Researcher: The target is an EthD family reductase from Chloroflexota: MSQFMVKFMILFAQPDQQDEFENIYNDFFALVERMPDITRRQVIDILGSPVGETGLFRILEVYFEDRPTMEAALRTKAGQEAGAELRRFKPGTFEMVFADVYEEEGGATADPKQTGS

The starting nanobody, numbered sequentially, is: QVQLVESGGGLVQPGGSLRLSCAASGFTSDYYNMGWFRQDPGKEREFVAALPALIGLTAYADSVKGRFTISRDNAKNTLYLQMNNPKPEDTAVYYCARTKTYNGRYDPEDFDYWGQGTQVTVSS

Folding the sequences together gives this model.
Amino acid sequence: MSQFMVKFMILFAQPDQQDEFENIYNDFFALVERMPDITRRQVIDILGSPVGETGLFRILEVYFEDRPTMEAALRTKAGQEAGAELRRFKPGTFEMVFADVYEEEGGATADPKQTGS
Amino acid sequence: QVQLVESGGGLVQPGGSLRLSCAASGFTSDYYNMGWFRQDPGKEREFVAALPALIGLTAYADSVKGRFTISRDNAKNTLYLQMNNPKPEDTAVYYCARTKTYNGRYDPEDFDYWGQGTQVTVSS
Repeated sequence: MSQFMVKFMILFAQPDQQDEFENIYNDFFALVERMPDITRRQVIDILGSPVGETGLFRILEVYFEDRPTMEAALRTKAGQEAGAELRRFKPGTFEMVFADVYEEEGGATADPKQTGS
Repeated sequence: QVQLVESGGGLVQPGGSLRLSCAASGFTSDYYNMGWFRQDPGKEREFVAALPALIGLTAYADSVKGRFTISRDNAKNTLYLQMNNPKPEDTAVYYCARTKTYNGRYDPEDFDYWGQGTQVTVSS
């Protein structure tokens, strides 16, 4: 079954001082958790890059059923407080975007030992 | 087609007021971060004010803080810059711009579409 969703994403760069970043991030994430109608949240810690260094440190993805639902969630007190908390991060060290998401069926790799007919 | 069209520029006296408009078409501005920049001849574009999409984090350059106000009218898909108490150093071409991303920094290189600009002249 295909799924259509929307999300906001925040891509965080490598912090200068990780302890300070994590304190701000934990405060921010606690406010995000209080937003209504979230269908999925993912915190993505970057493992590395095949070409050496990467500037990416962490990605937060917050999913909603549709655009009006995401917009309403962001207008709540919790959403507005979470947005205001972004000001505590050093400018230029994060990037927030809104995105449509379409997940196609059949993305898994077939097992070559399965020969059903 | 994406278009940003500035209007409302002109001659203003120091201490007066002027309101700039930026009419957006070809996209829904609700999802784009919008900003005002200004430019003197021979210089790079300078950040003036920004209004991030969906979150209430307006930002202003220190030189205009307390004097200029950015706002938008979602029904008209229009961004505004209210310029109160302008000074001669505010004389410039003012540009409206958009970007998909919000990073707390307002570098012109991050903005993907620009209007043609409107001249503001503050008499000395």

Modeller: All structures and binding effects here are model predictions, and experiments might show something different.

Researcher: The first step makes Y102I and R105E in the binder's CDR3. Tyr102 rests against the target's Leu86 and Phe94 and hydrogen-bonds to Met96, backbone to backbone; Arg105 lies against the target's Pro91 and Gly92. Predict the consequence for target engagement.

Modeller: Probably weaker engagement, so the starting design remains the running best. The variant cannot be placed reliably. Either the lost ring or the reversed charge could be responsible.

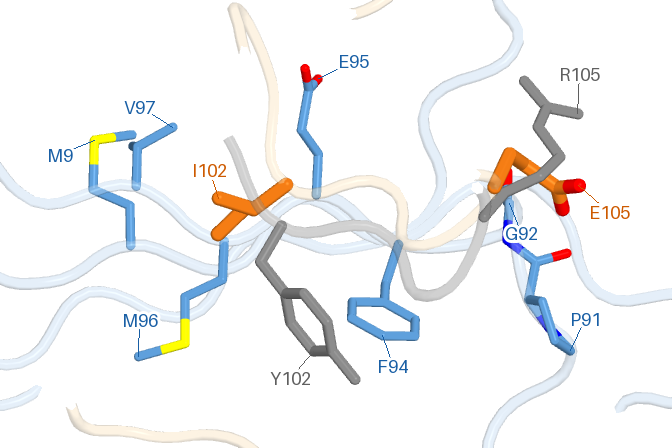
Y102I and R105E are overlaid on the earlier pose near Pro91, Gly92 and Phe94, with old side chains gray, new ones orange and target residues blue. Each close-up shows one of several predicted models, with close polar atoms joined by dashes; the text follows the consensus of the predictions, so the two can differ.

Researcher: Gly104 in CDR3 only grazes the target's Pro91 and Phe94. Does G104V weaken binding?

Modeller: Yes, it is predicted to, and we keep glycine. No dependable binding arrangement emerges. Valine branches close to the backbone, which may restrict a shape this loop needs.

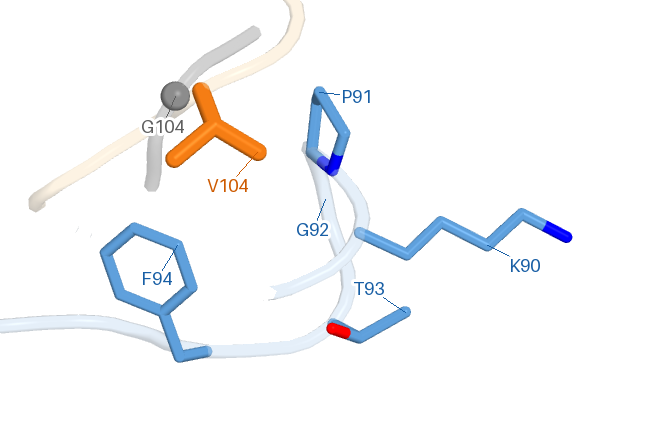
G104V is overlaid on the earlier pose near target Pro91, Gly92 and Phe94.

Researcher: Does Y102R, replacing the ring beside the target's Leu86 and Phe94, cost us anything in binding?

Modeller: Yes, the prediction is a loss, so tyrosine stays. The variant's placement is uncertain, but a charged side chain plausibly suits those nonpolar neighbours poorly.

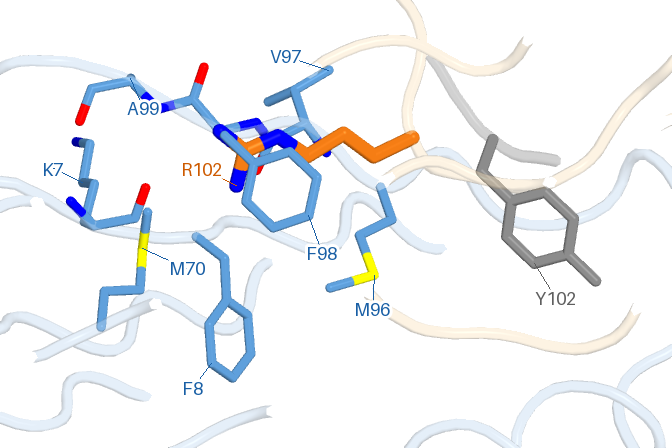
Y102R is overlaid on the earlier pose near target Met96, Val97 and Phe98.

Researcher: Tyr31 in CDR1 contacts the target's Arg67, Met70, Glu71 and Phe98, and hydrogen-bonds to Glu71. Lys100 in CDR3 just brushes the target's Met96 and Val97. Does the Y31R, K100V variant lose affinity?

Modeller: Yes, predicted affinity falls, and neither edit is kept. There is no trustworthy geometry to inspect. The new arginine might be repelled by the target's Arg67, although K100V could also contribute.

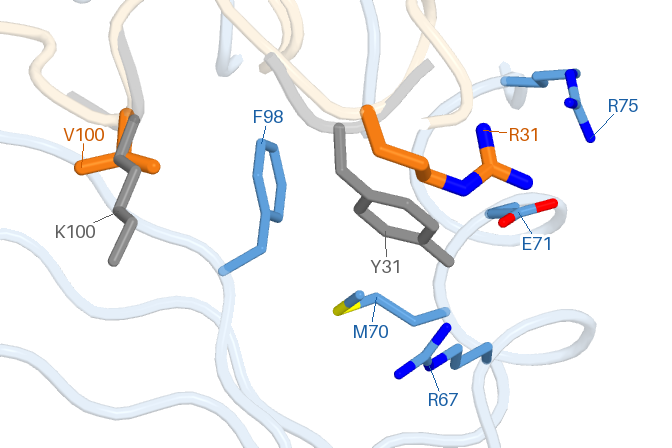
Y31R and K100V are overlaid on the earlier pose, with target Arg67, Glu71 and Phe98 drawn.

Researcher: Statement: Y102I alone, removing the ring that meets the target's Leu86 and Phe94, would impair recognition. True?

Modeller: Not true; predicted recognition stays about steady, and the running best is unchanged. Ile102 loses that packing but retains the backbone bond to the target's Met96. The ring therefore seems dispensable, which casts suspicion on R105E in the first step, at least in that pairing.

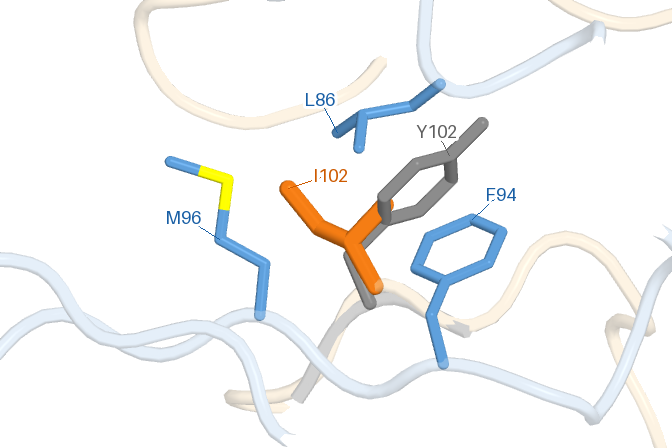
Y102I is shown with target Leu86, Phe94 and Met96.

Researcher: Next come G56S and R105K. Gly56 in CDR2 scarcely reaches the target's Gln80, while Arg105 leans on its Pro91 and Gly92. What do you predict for engagement?

Modeller: Probably no real change, so neither is adopted. Ser56 hydrogen-bonds to the target's Gln80, and Lys105 preserves arginine's packing. The binder's Thr101 gains a bond to the target's Met96 backbone but leaves Val97. The added hydrogen bonds may do little more than replace bonds to water.

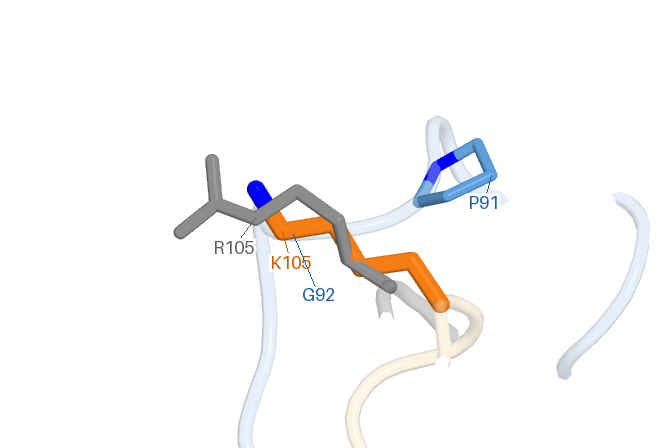
R105K is shown with target Pro91 and Gly92.

Researcher: Does G104K weaken binding, given glycine's faint contact with the target's Pro91 and Phe94?

Modeller: Yes, according to the prediction, and glycine stays again. The complex is too uncertain to explain the loss, though a long, positive side chain may be unwelcome near the target's Arg87 and Lys90.

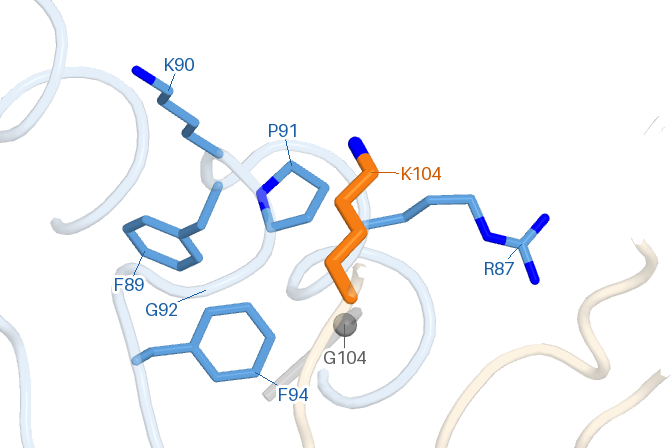
G104K is overlaid on the earlier pose near target Arg87, Lys90 and Pro91.

Researcher: Y102F removes the hydroxyl from the ring against the target's Leu86 and Phe94, and G104N adds an amide where glycine skims its Pro91 and Phe94. Does the pair cost us any binding?

Modeller: No, it gains predicted binding and becomes the running best. Phe102 keeps the target's Phe94 contact and Met96 backbone bond, while Asn104 settles against Pro91 and Phe94. A less polar ring and a modest, neutral neighbour may fit this patch better, but their contributions cannot be separated.

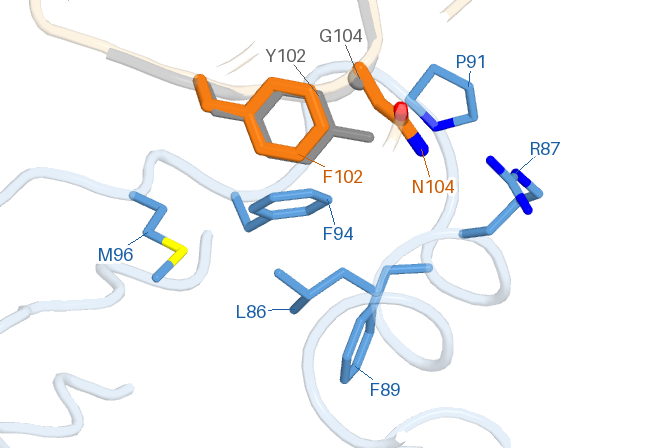
Y102F and G104N are shown with target Leu86, Pro91, Phe94 and Met96.

Researcher: In this design Gly56 has no lasting contact with the target. Does the G56P variant lose affinity?

Modeller: No, predicted affinity rises greatly, and proline joins the running best. Pro56 nestles against Gln80, Gly83 and Ala84 on a target helix, although the binder's Leu57 loses target Gly83 and its Asn104 loses target Pro91. The small helix residues probably leave room for proline's ring, which may also stiffen CDR2 in a useful shape.

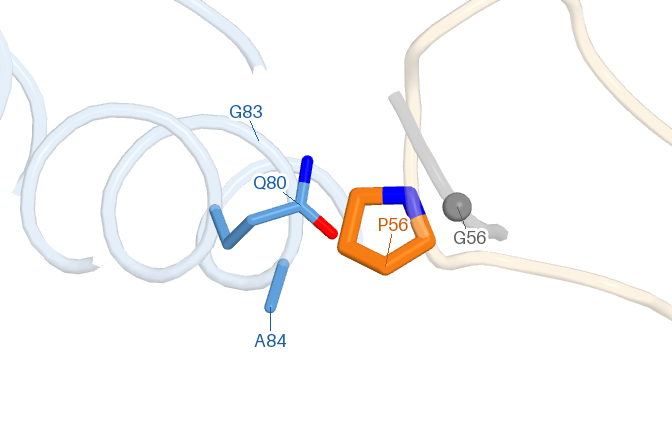
G56P is shown with target Gln80, Gly83 and Ala84.

Researcher: Tyr31 still covers the target's Arg67, Met70, Glu71 and Phe98. Phe102 now touches its Leu86, Phe94 and Met96. Statement: Y31A with F102I would impair recognition. True?

Modeller: True, predicted recognition suffers, and both are dropped. Ala31 hardly reaches the target's Arg67. Ile102 keeps the backbone bond and contacts the target's Met96 and Phe98, leaving Leu86 and Phe94. Since isoleucine was tolerated earlier, alanine's small size is a reasonable suspect, though unproven.

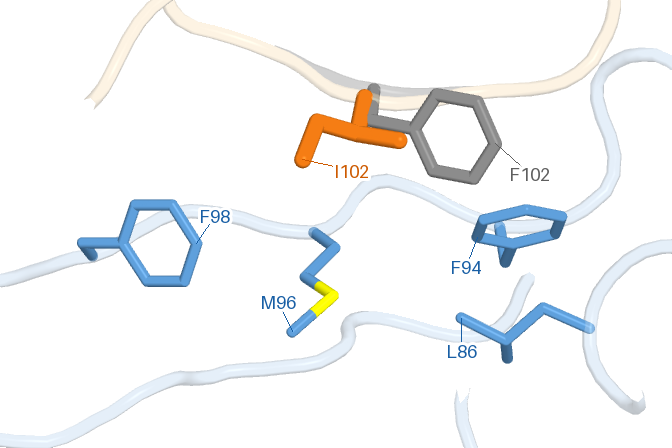
F102I is shown with target Leu86, Phe94, Met96 and Phe98.

Researcher: Pro56 sits on the target's Gln80, Gly83 and Ala84, and Asn104 on its Phe94. Predict the consequence of P56N with N104Y.

Modeller: Probably much weaker engagement, so the running best stands. Asn56 trades proline's packing for a backbone hydrogen bond with the target's Gln80. Tyr104 spreads over the target's Arg87, Pro91 and Phe94, while the binder's Phe102 loses target Leu86. The broader contact apparently cannot offset losing proline, or the tyrosine may itself disturb CDR3.

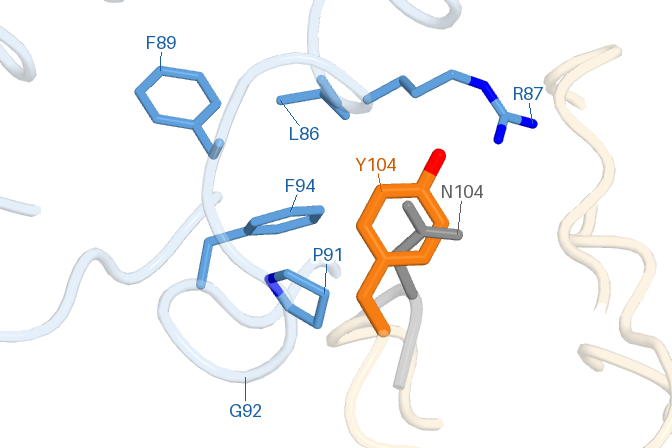
N104Y is shown with target Arg87, Pro91 and Phe94.

Researcher: Y31R replaces the ring by the target's Arg67 and Glu71, and P56Y replaces the proline over its Gly83 and Ala84. Do they weaken binding?

Modeller: Yes, severely in the prediction, and neither is retained. No convincing complex emerges. Tyrosine may be too bulky against the helix, and Arg31 again features in a loss, but neither edit is isolated.

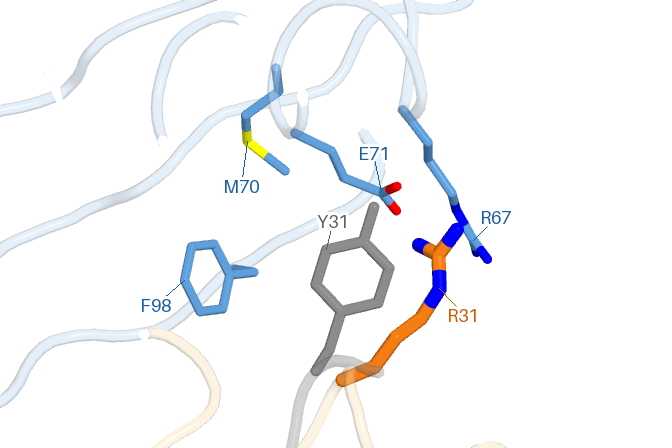
Y31R is overlaid on the earlier pose near target Arg67, Met70, Glu71 and Phe98.

Researcher: Tyr31 hydrogen-bonds to the target's Glu71 and also touches Arg67, Met70 and Phe98. Does Y31L cost us anything?

Modeller: No, predicted binding improves, making this the running best. Leu31 lies against the target's Arg67 and Glu71 without the hydrogen bond or the Met70 and Phe98 contacts. The binder's Leu54 gains target Arg75, while its Asn103 loses target Glu95. The contacts do not clearly explain the gain; perhaps leucine fits the nonpolar stems of those charged residues better.

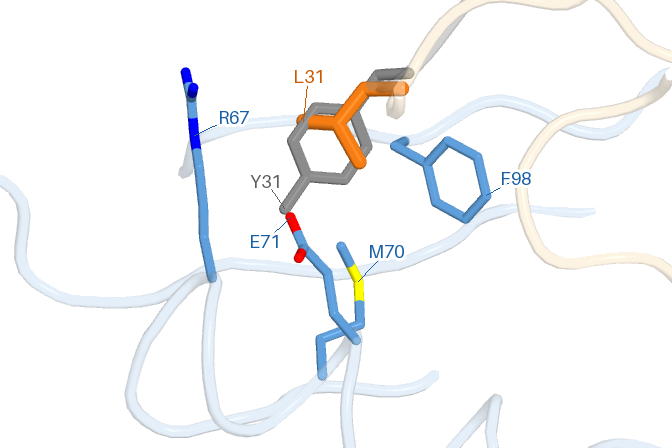
Y31L is shown with target Arg67, Met70, Glu71 and Phe98.

Researcher: Leu57 in CDR2 meets the target's Ala84, Leu86 and Arg87. Asn103 in CDR3 touches the target's Gly92 and bonds to it through the backbone. Does the L57F, N103D variant lose affinity?

Modeller: Yes, a great deal of predicted affinity, so both are discarded. Phe57 retains only the target's Arg87, and the binder's Phe102 loses target Leu86. Asp103 keeps its Gly92 contacts. The ring may fit the helix badly, or the new negative charge may be unfavorable near the target's Glu95.

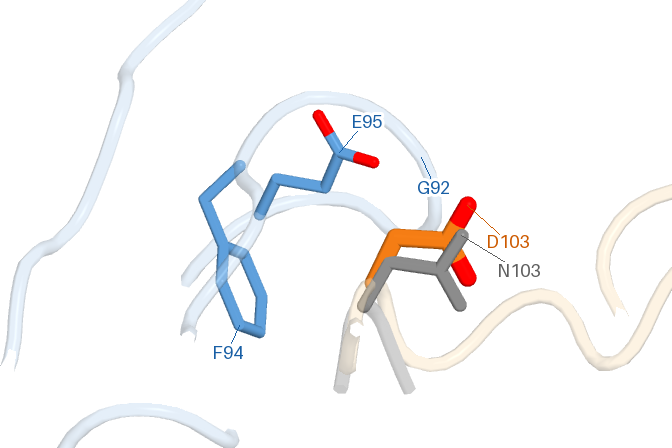
N103D is shown with target Gly92, Phe94 and Glu95.

Researcher: Leu54 in CDR2 contacts the target's Glu71, Leu74, Arg75 and Phe98, with a backbone hydrogen bond to Gln80. Phe102 contacts its Leu86, Phe94 and Met96. Statement: L54S with F102Y would impair recognition. True?

Modeller: True, predicted recognition deteriorates sharply, and we keep neither. Ser54 holds only the target's Leu74, and the binder's Leu31 loses target Glu71. Tyr102 makes its original contacts. Stripping nonpolar bulk from position 54 is the likelier cause, though the restored hydroxyl may add to it.

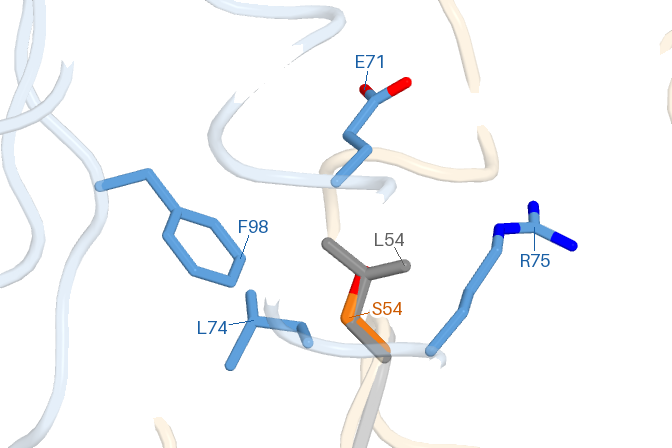
L54S is shown with target Glu71, Leu74, Arg75 and Phe98.

Researcher: P56G alone removes the ring against the target's Gln80, Gly83 and Ala84. What is your prediction for engagement?

Modeller: Probably far weaker engagement, so proline stays. The binder no longer has a well-defined placement. This mirrors the gain from G56P and supports a role for proline's packing, rigidity or both.

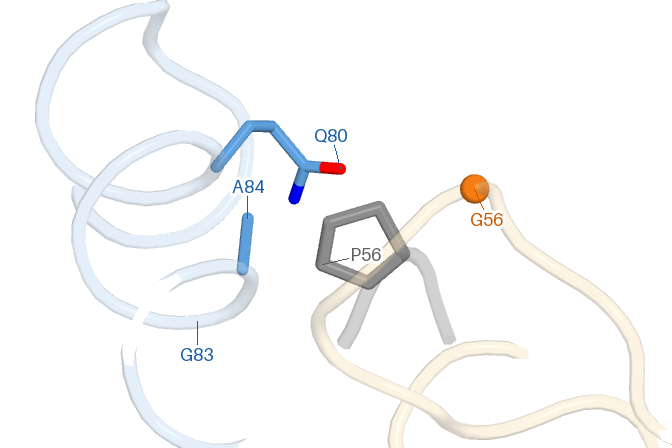
P56G is shown with target Gln80, Gly83 and Ala84.

Researcher: Does L57D weaken binding, with leucine currently against the target's Ala84, Leu86 and Arg87?

Modeller: Yes, the predicted loss is large, and leucine stays. Asp57 touches only the target's Arg87. Any attraction between their charges seems a poor exchange for nonpolar contact with Ala84 and Leu86, which phenylalanine also gave up.

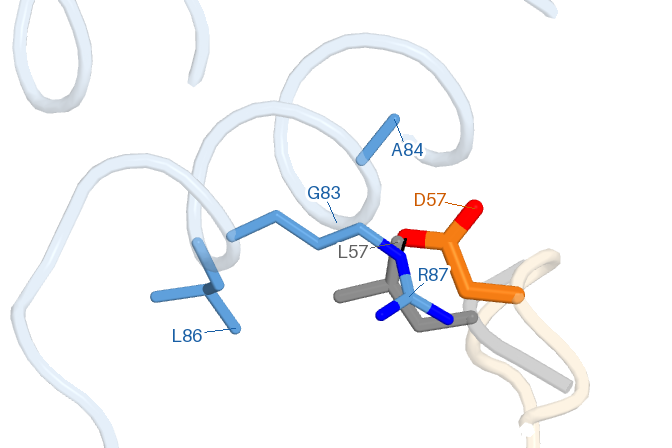
L57D is shown with target Gly83, Ala84, Leu86 and Arg87.

Researcher: Which design is best overall?

Modeller: The one carrying Y31L, G56P, Y102F and G104N. It has a confidently modelled interface and is predicted to bind far better than the start: QVQLVESGGGLVQPGGSLRLSCAASGFTSDLYNMGWFRQDPGKEREFVAALPALIPLTAYADSVKGRFTISRDNAKNTLYLQMNNPKPEDTAVYYCARTKTFNNRYDPEDFDYWGQGTQVTVSS

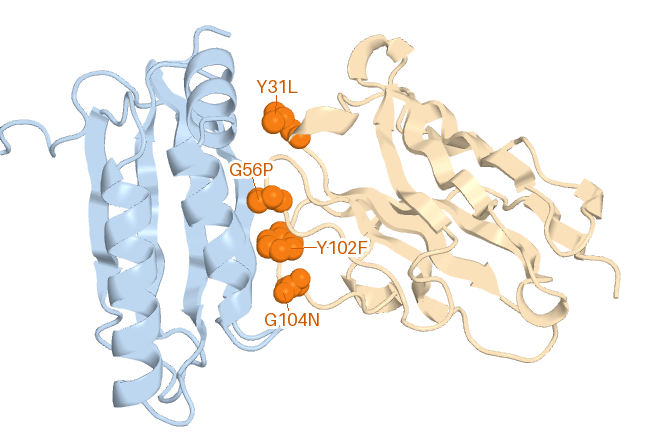
The final complex shows the target in pale blue, the binder in pale orange and the changed side chains as orange spheres.

Researcher: What does this target want from a binder?

Modeller: The predictions favor snug, mostly nonpolar contact with its helices. That means binder Pro56 over target Gly83 and Ala84, Leu57 against Ala84, Leu86 and Arg87, and Leu31 beside Arg67 and Glu71. Binder Leu54 spans target Leu74 and Phe98, though its support comes from a paired edit.

In CDR3, they favor a largely nonpolar residue at 102, with phenylalanine and Asn104 the preferred pair. Backbone bonds join binder 102 to target Met96 and binder 103 to target Gly92. Position 105 appears to accept arginine or lysine against target Pro91.

They disfavor replacing Pro56, aspartate at 57, arginine at 102, and valine or lysine at 104. Arginine or alanine at 31, phenylalanine at 57 and acidic residues at 103 or 105 are suspect from paired edits only. Extra hydrogen bonds alone promise little here; shape and nonpolar fit appear to matter more.